# Substitutions in a nanobody designed against toxin HigB-2

The target was toxin HigB-2 from Pirellulaceae.

Target sequence: MDGDELLYFVYLDEFQDDWKSIYSDDSDELSLWALEMLIMSDPEGPPIVAGTGGLRKVRFAIAESDQGKSGGVRVCYAYFAEYHIILMMMAYPKNRKDNLSANDKAGIKKYLAITEKWLEQKSRRKPRG

Starting nanobody, numbered sequentially along the chain: QVQLQESGGGLVQPGGSLRLSCAASGDISRVKANGWYRQAPGHQRELVAVKFPGGGELYTESVKGRFTISRDNARKMVYLQMNSLKPEDTAVYYCNAFEGDPGSTLRLGKQYWGQGTQVTVSS

All structures and binding changes described here came from a prediction model, not from experiment.

## Lys32Leu and Ala33Leu

In the binder's CDR1, Lys32 rested against Trp33 of a target helix, and Ala33 against Met37. Changing both to leucine was predicted to impair binding, and the starting design remained the incumbent. The mutant could not be placed reliably on the target. Branched side chains may have crowded the helix, but neither substitution was tested alone.

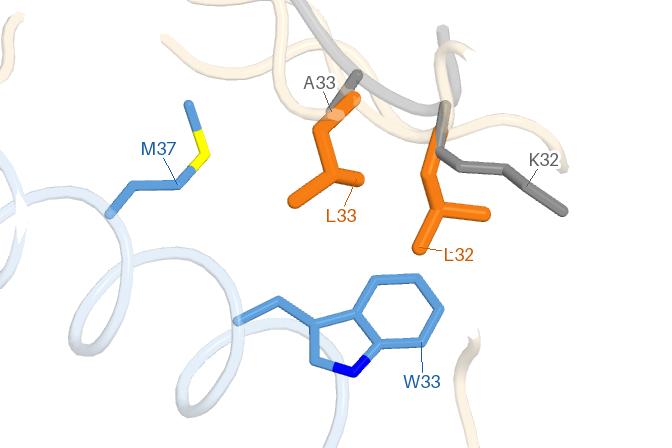
Lys32Leu and Ala33Leu beside target Trp33 and Met37, with old side chains in gray, new ones in orange and target residues in blue. Here and below, any dashes link polar atoms that lie close in one sampled model; the description keeps to bonds found in a majority of the models.

## Asn96Arg and Gly100Ala

Both substitutions lay in CDR3, where Asn96 grazed target Met37 and Gly100 grazed Trp33. By the model, this mutant was less likely to bind, and it was dropped. Its binding mode was uncertain. A long, charged arginine may have been hard to accommodate near Met37, though a cost from the alanine could not be excluded.

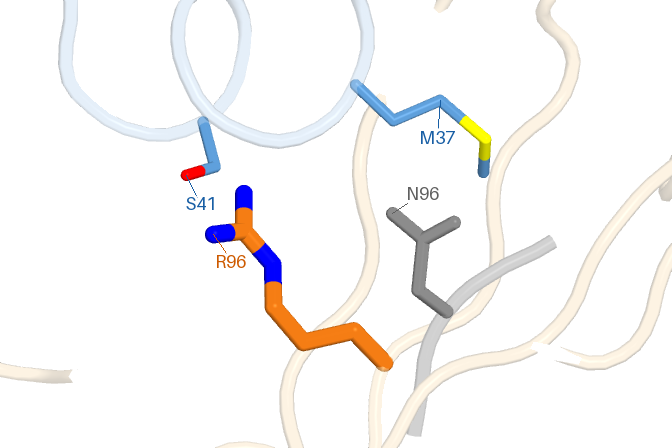
Asn96Arg near target Met37 and Ser41.

## Gly100Arg and Leu106Tyr

Arginine replaced CDR3 Gly100, with its marginal contact to target Trp33, and tyrosine replaced Leu106, which lay against Tyr8 of a target strand. Predicted binding was stronger, making this mutant the incumbent.

Arg100 formed a salt bridge with target Glu36, while Tyr106 covered Val10 as well as Tyr8. Charge pairing and a broader ring surface could each have helped. The gain came despite lost contacts elsewhere, including the hydrogen bond from binder Arg45 to the backbone of target Ser41.

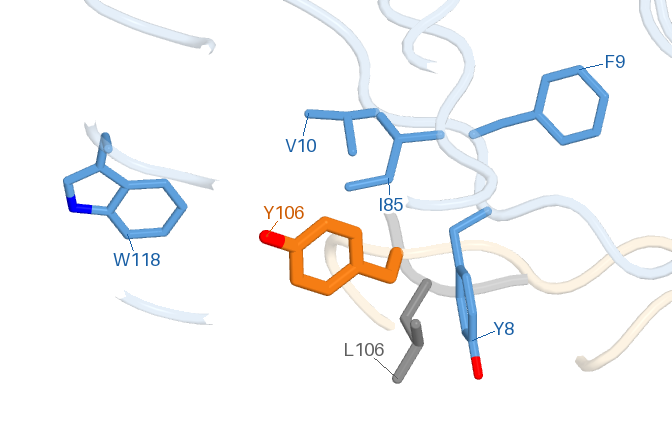
Leu106Tyr with target Tyr8, Phe9, Val10, Ile85 and Trp118.

## Leu108Glu

Leu108 in CDR3 contacted target Leu6 and Tyr8. Glutamate here was predicted to improve binding and was carried forward.

Glu108 kept both contacts, while neighboring binder Arg107 gained salt bridges to target Glu29 and Glu36. Glutamate's methylene groups may have preserved the packing while its carboxylate faced solvent, but the local contacts did not explain the gain.

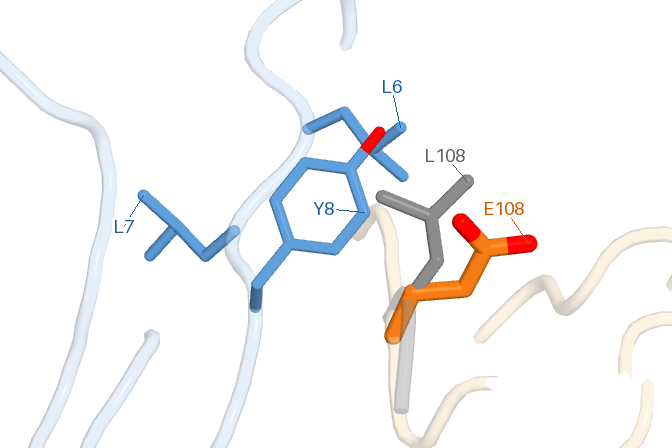
Leu108Glu beside target Leu6, Leu7 and Tyr8.

## Leu58Phe, Pro102Arg and Gln111Asn

Leu58 in CDR2 touched target Leu30, Ile62, Ala63 and Glu64. In CDR3, Pro102 had no persistent partner, whereas Gln111 hydrogen-bonded to the backbone of target Met37 and lay against Met40. With phenylalanine, arginine and asparagine at these respective positions, predicted binding was much weaker, and the incumbent stood.

No dependable complex emerged. Crowding by phenylalanine, a loosened loop without proline, or an amide too short to reach Met37 could each have contributed.

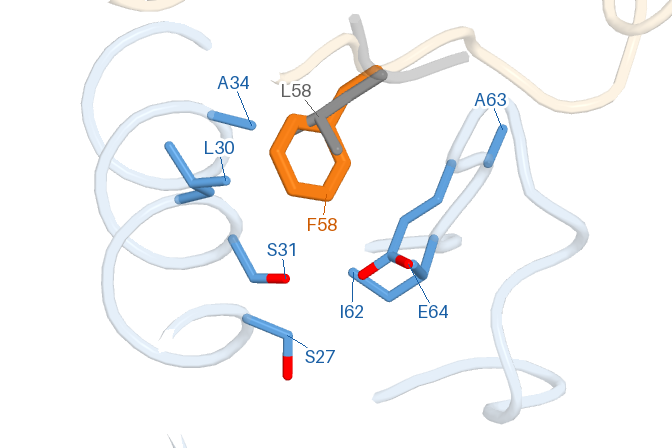
Leu58Phe among target Leu30, Ile62, Ala63, Glu64 and nearby residues.

## Asn34Phe, Gly55Trp and Phe98Ile

Asn34 in CDR1 and Gly55 in CDR2 only brushed target Met37 and Leu30, respectively, while Phe98 in CDR3 sat against Met37 and Met40. The mutant with all three replaced was far less likely to bind, by the model, and was discarded.

Its position on the target was unresolved. It added large rings where small residues had sufficed and removed a ring suited to methionine packing; any of these changes might have disrupted the fit.

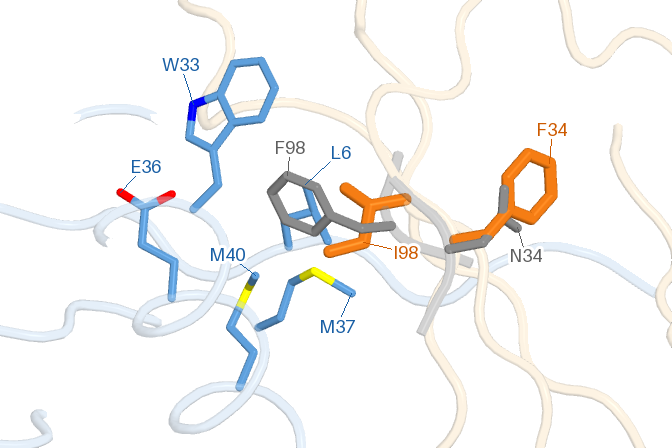
Asn34Phe and Phe98Ile near target Trp33, Glu36, Met37 and Met40.

## Gly109Ala

Gly109 in CDR3 made a main-chain hydrogen bond with the backbone of target Leu7. Alanine strengthened predicted binding, and the mutant became the incumbent.

The hydrogen bond survived, and the new methyl group reached target Phe9 and Met40, probably filling a small hydrophobic gap between strand and helix. Binder Phe98 also gained contact with Glu36, and Arg100 with Trp33. Arg107 lost its salt bridges, suggesting that they were dispensable.

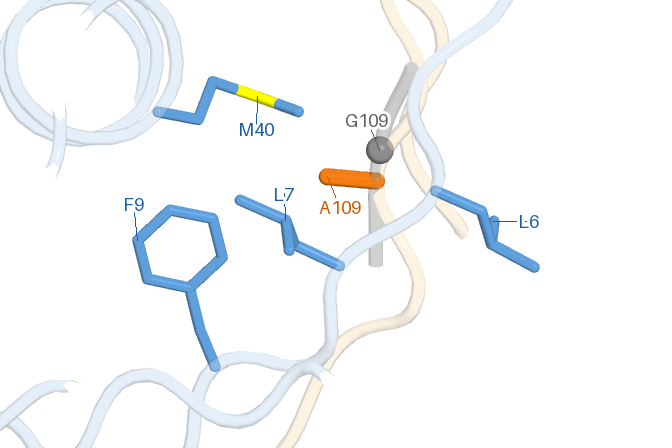
Gly109Ala with target Leu6, Leu7, Phe9 and Met40.

## Gly54Asn and Gln111Ala

Asparagine replaced CDR2 Gly54, which had no lasting target contact, and alanine replaced Gln111, the partner of target Met37 and Met40. The pair was predicted to impair binding and was not kept.

Asn54 only skimmed target Leu30. Ala111 still touched Met40 but lost the hydrogen bond to Met37, a plausible cause of the decline. The backbone bond between binder Tyr59 and target Ala63 also disappeared.

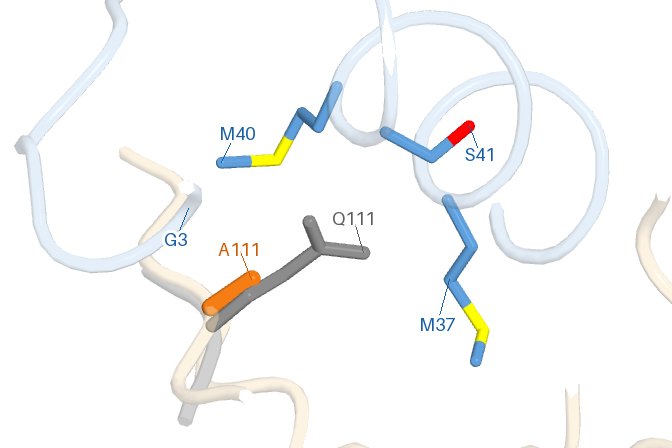
Gln111Ala near target Gly3, Met37, Met40 and Ser41.

## Arg100His and Tyr106Asp

Binder Arg100 lay against target Trp33 and paired with Glu36, while Tyr106 covered Val10. Substituting histidine and aspartate, respectively, made predicted binding far weaker, so both old residues stayed.

His100 scarcely reached Trp33 and made no salt bridge, and Asp106 only grazed Tyr8. Histidine is shorter than arginine and mostly neutral, and aspartate offers little nonpolar surface, so both sites may have suffered.

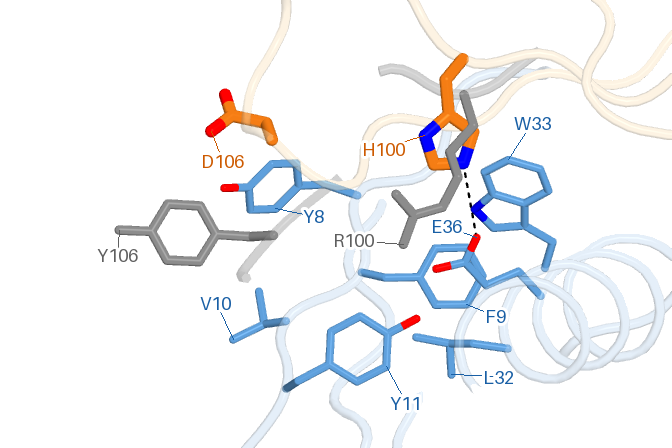
Arg100His and Tyr106Asp near target Tyr8, Val10, Trp33 and Glu36.

## Gln111Ala

Binder Gln111, with its hydrogen bond to target Met37 and contact with Met40, was next changed to alanine alone. The model judged this mutant less likely to bind, and glutamine was retained.

Ala111 kept Met40 and made a backbone hydrogen bond with target Glu5, which apparently did not compensate for losing the bond to Met37. This substitution could therefore account for the earlier decline alongside Gly54Asn.

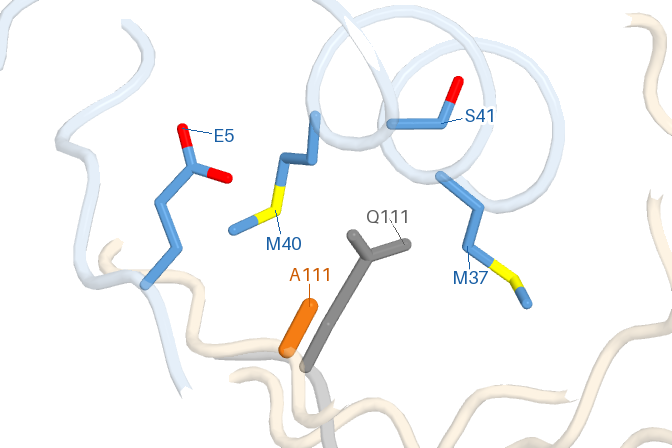
Gln111Ala with target Glu5, Met37, Met40 and Ser41.

## Lys32Glu, Thr105Gly and Tyr106His

Binder Lys32 contacted target Trp33, Thr105 in CDR3 lightly touched Phe9 and Tyr11, and Tyr106 contacted Val10. Replacing all three was predicted to impair binding severely, leaving the incumbent in place.

Glu32 still met Trp33, His106 touched Tyr8 and Val10, and Gly105 had no stable partner. These modest changes did not explain so large a loss. Possible causes included added negative charge near an acidic helix and a more flexible CDR3.

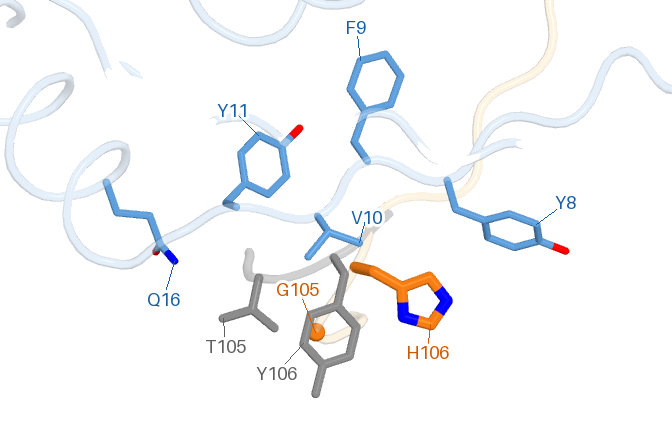
Thr105Gly and Tyr106His near target Tyr8, Phe9, Val10, Tyr11 and Gln16.

## Glu108Asp

Binder Glu108, in contact with target Leu6 and Tyr8, was shortened to aspartate. Predicted binding weakened, and the substitution was rejected.

Asp108 kept Tyr8 but lost Leu6. Negative charge alone thus seemed insufficient to explain glutamate's advantage over leucine; the position appeared to favor a polar tip on a longer stem.

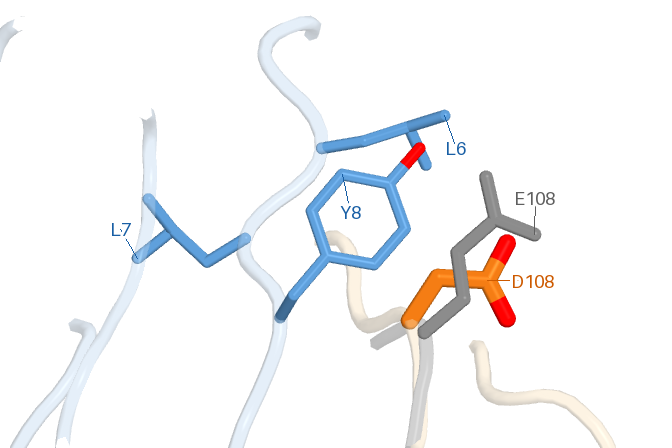
Glu108Asp beside target Leu6, Leu7 and Tyr8.

## Gly54Asn, Arg107Val and Lys110Arg

Binder Gly54 still lacked a regular partner. In CDR3, Arg107 shared a backbone hydrogen bond with target Phe9 and touched Tyr11, while Lys110 contacted Asp4 and Leu6. The triple mutant was more likely to bind, by the model, and took over as incumbent.

Val107 preserved both interactions, and its β-branched side chain may have favored an extended conformation along the target strand. Arg110 contacted Gly3 and Leu6, binder Tyr112 also reached Gly3, and Asn54 grazed Leu30. No substitution could be credited individually.

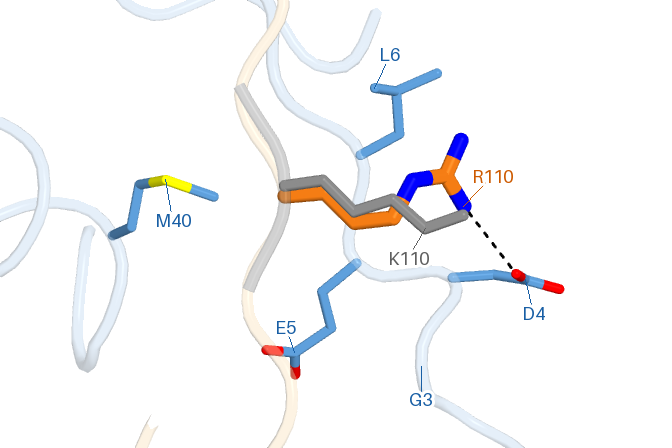
Lys110Arg with target Gly3, Asp4, Glu5, Leu6 and Met40.

## Pro53Ser and Thr105Tyr

Pro53 in CDR2 had no consistent target contact, and Thr105 in CDR3 just brushed target Val10. With serine and tyrosine in their places, predicted binding was about the same, and the incumbent was kept.

Ser53 found no partner, and Tyr105 only skimmed Phe9 and Val10. Both positions seemed peripheral.

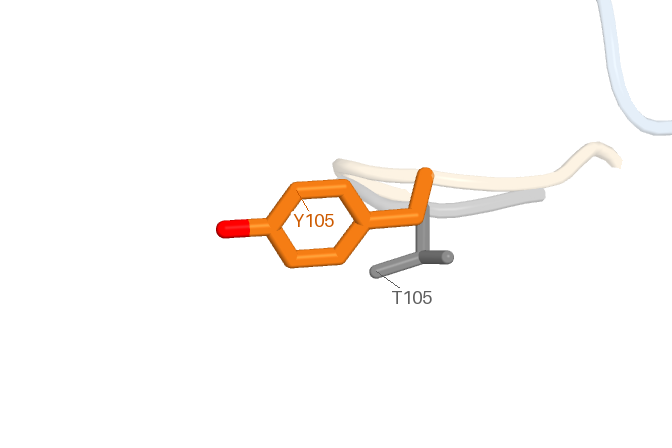
Thr105Tyr, with no target residue close enough to be drawn.

## Thr105Tyr

Tyrosine was then introduced alone at binder Thr105, whose contact with target Val10 was slight. It left predicted binding essentially unchanged and was not adopted.

Tyr105 likewise only grazed Val10, suggesting that the ring found little surface to bury. As in the preceding mutant, binder Tyr112 lost contact with target Gly3 at no evident cost.

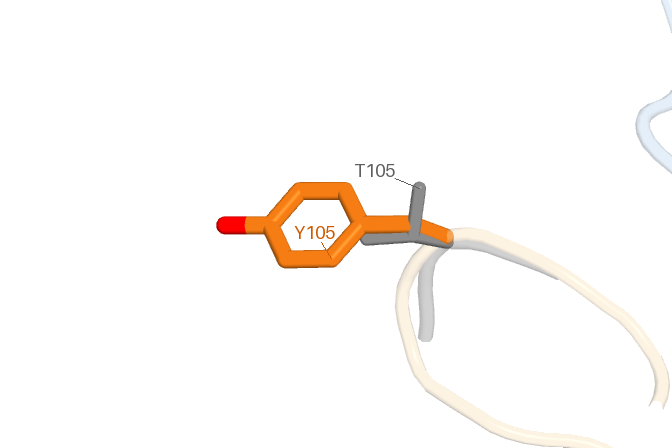
Thr105Tyr as a single substitution, with no target residue near enough to show.

## Final design

The best design carried Gly54Asn, Gly100Arg, Leu106Tyr, Arg107Val, Leu108Glu, Gly109Ala and Lys110Arg. Its interface was modelled with confidence, and its predicted binding was far stronger than that of the starting nanobody.

Final sequence: QVQLQESGGGLVQPGGSLRLSCAASGDISRVKANGWYRQAPGHQRELVAVKFPNGGELYTESVKGRFTISRDNARKMVYLQMNSLKPEDTAVYYCNAFERDPGSTYVEARQYWGQGTQVTVSS

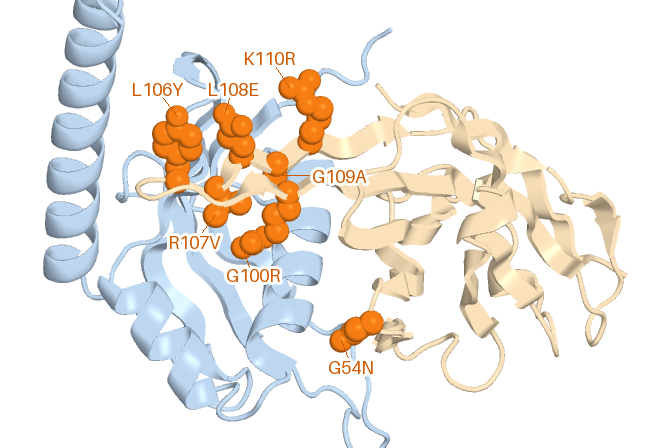
The final complex, with the target in pale blue, the binder in pale orange and side chains differing from the start as orange spheres.

## What the predictions favored

The predictions favored a CDR3 that engaged both the target's Leu6–Tyr11 strand and its Trp33–Ser41 helical face. Along the strand, binder Val107 and Ala109 made backbone hydrogen bonds to Phe9 and Leu7. Single substitutions supported alanine over glycine at 109, glutamate over leucine or aspartate at 108, and glutamine over alanine at 111, where the amide reached the backbone of target Met37.

Evidence from combined substitutions was less specific. It pointed to arginine at binder position 100 for target Trp33 and Glu36, tyrosine at 106 for Tyr8, phenylalanine at 98 for Met37 and Met40, and arginine at 110 near Gly3 and Leu6. Binder Lys32, Ala33, Tyr37, Val50 and Phe52 also lined the helix, while Leu47, Leu58 and Tyr59 met the target's Ile62–Glu64 loop.

The predictions disfavored shortening the side chains at 108 and 111. Combinations that added bulk at 33, 34, 55, 58 or 96, or replaced Arg100 or Tyr106, also fared poorly, although individual blame was uncertain. A larger ring at peripheral position 105 brought no predicted benefit.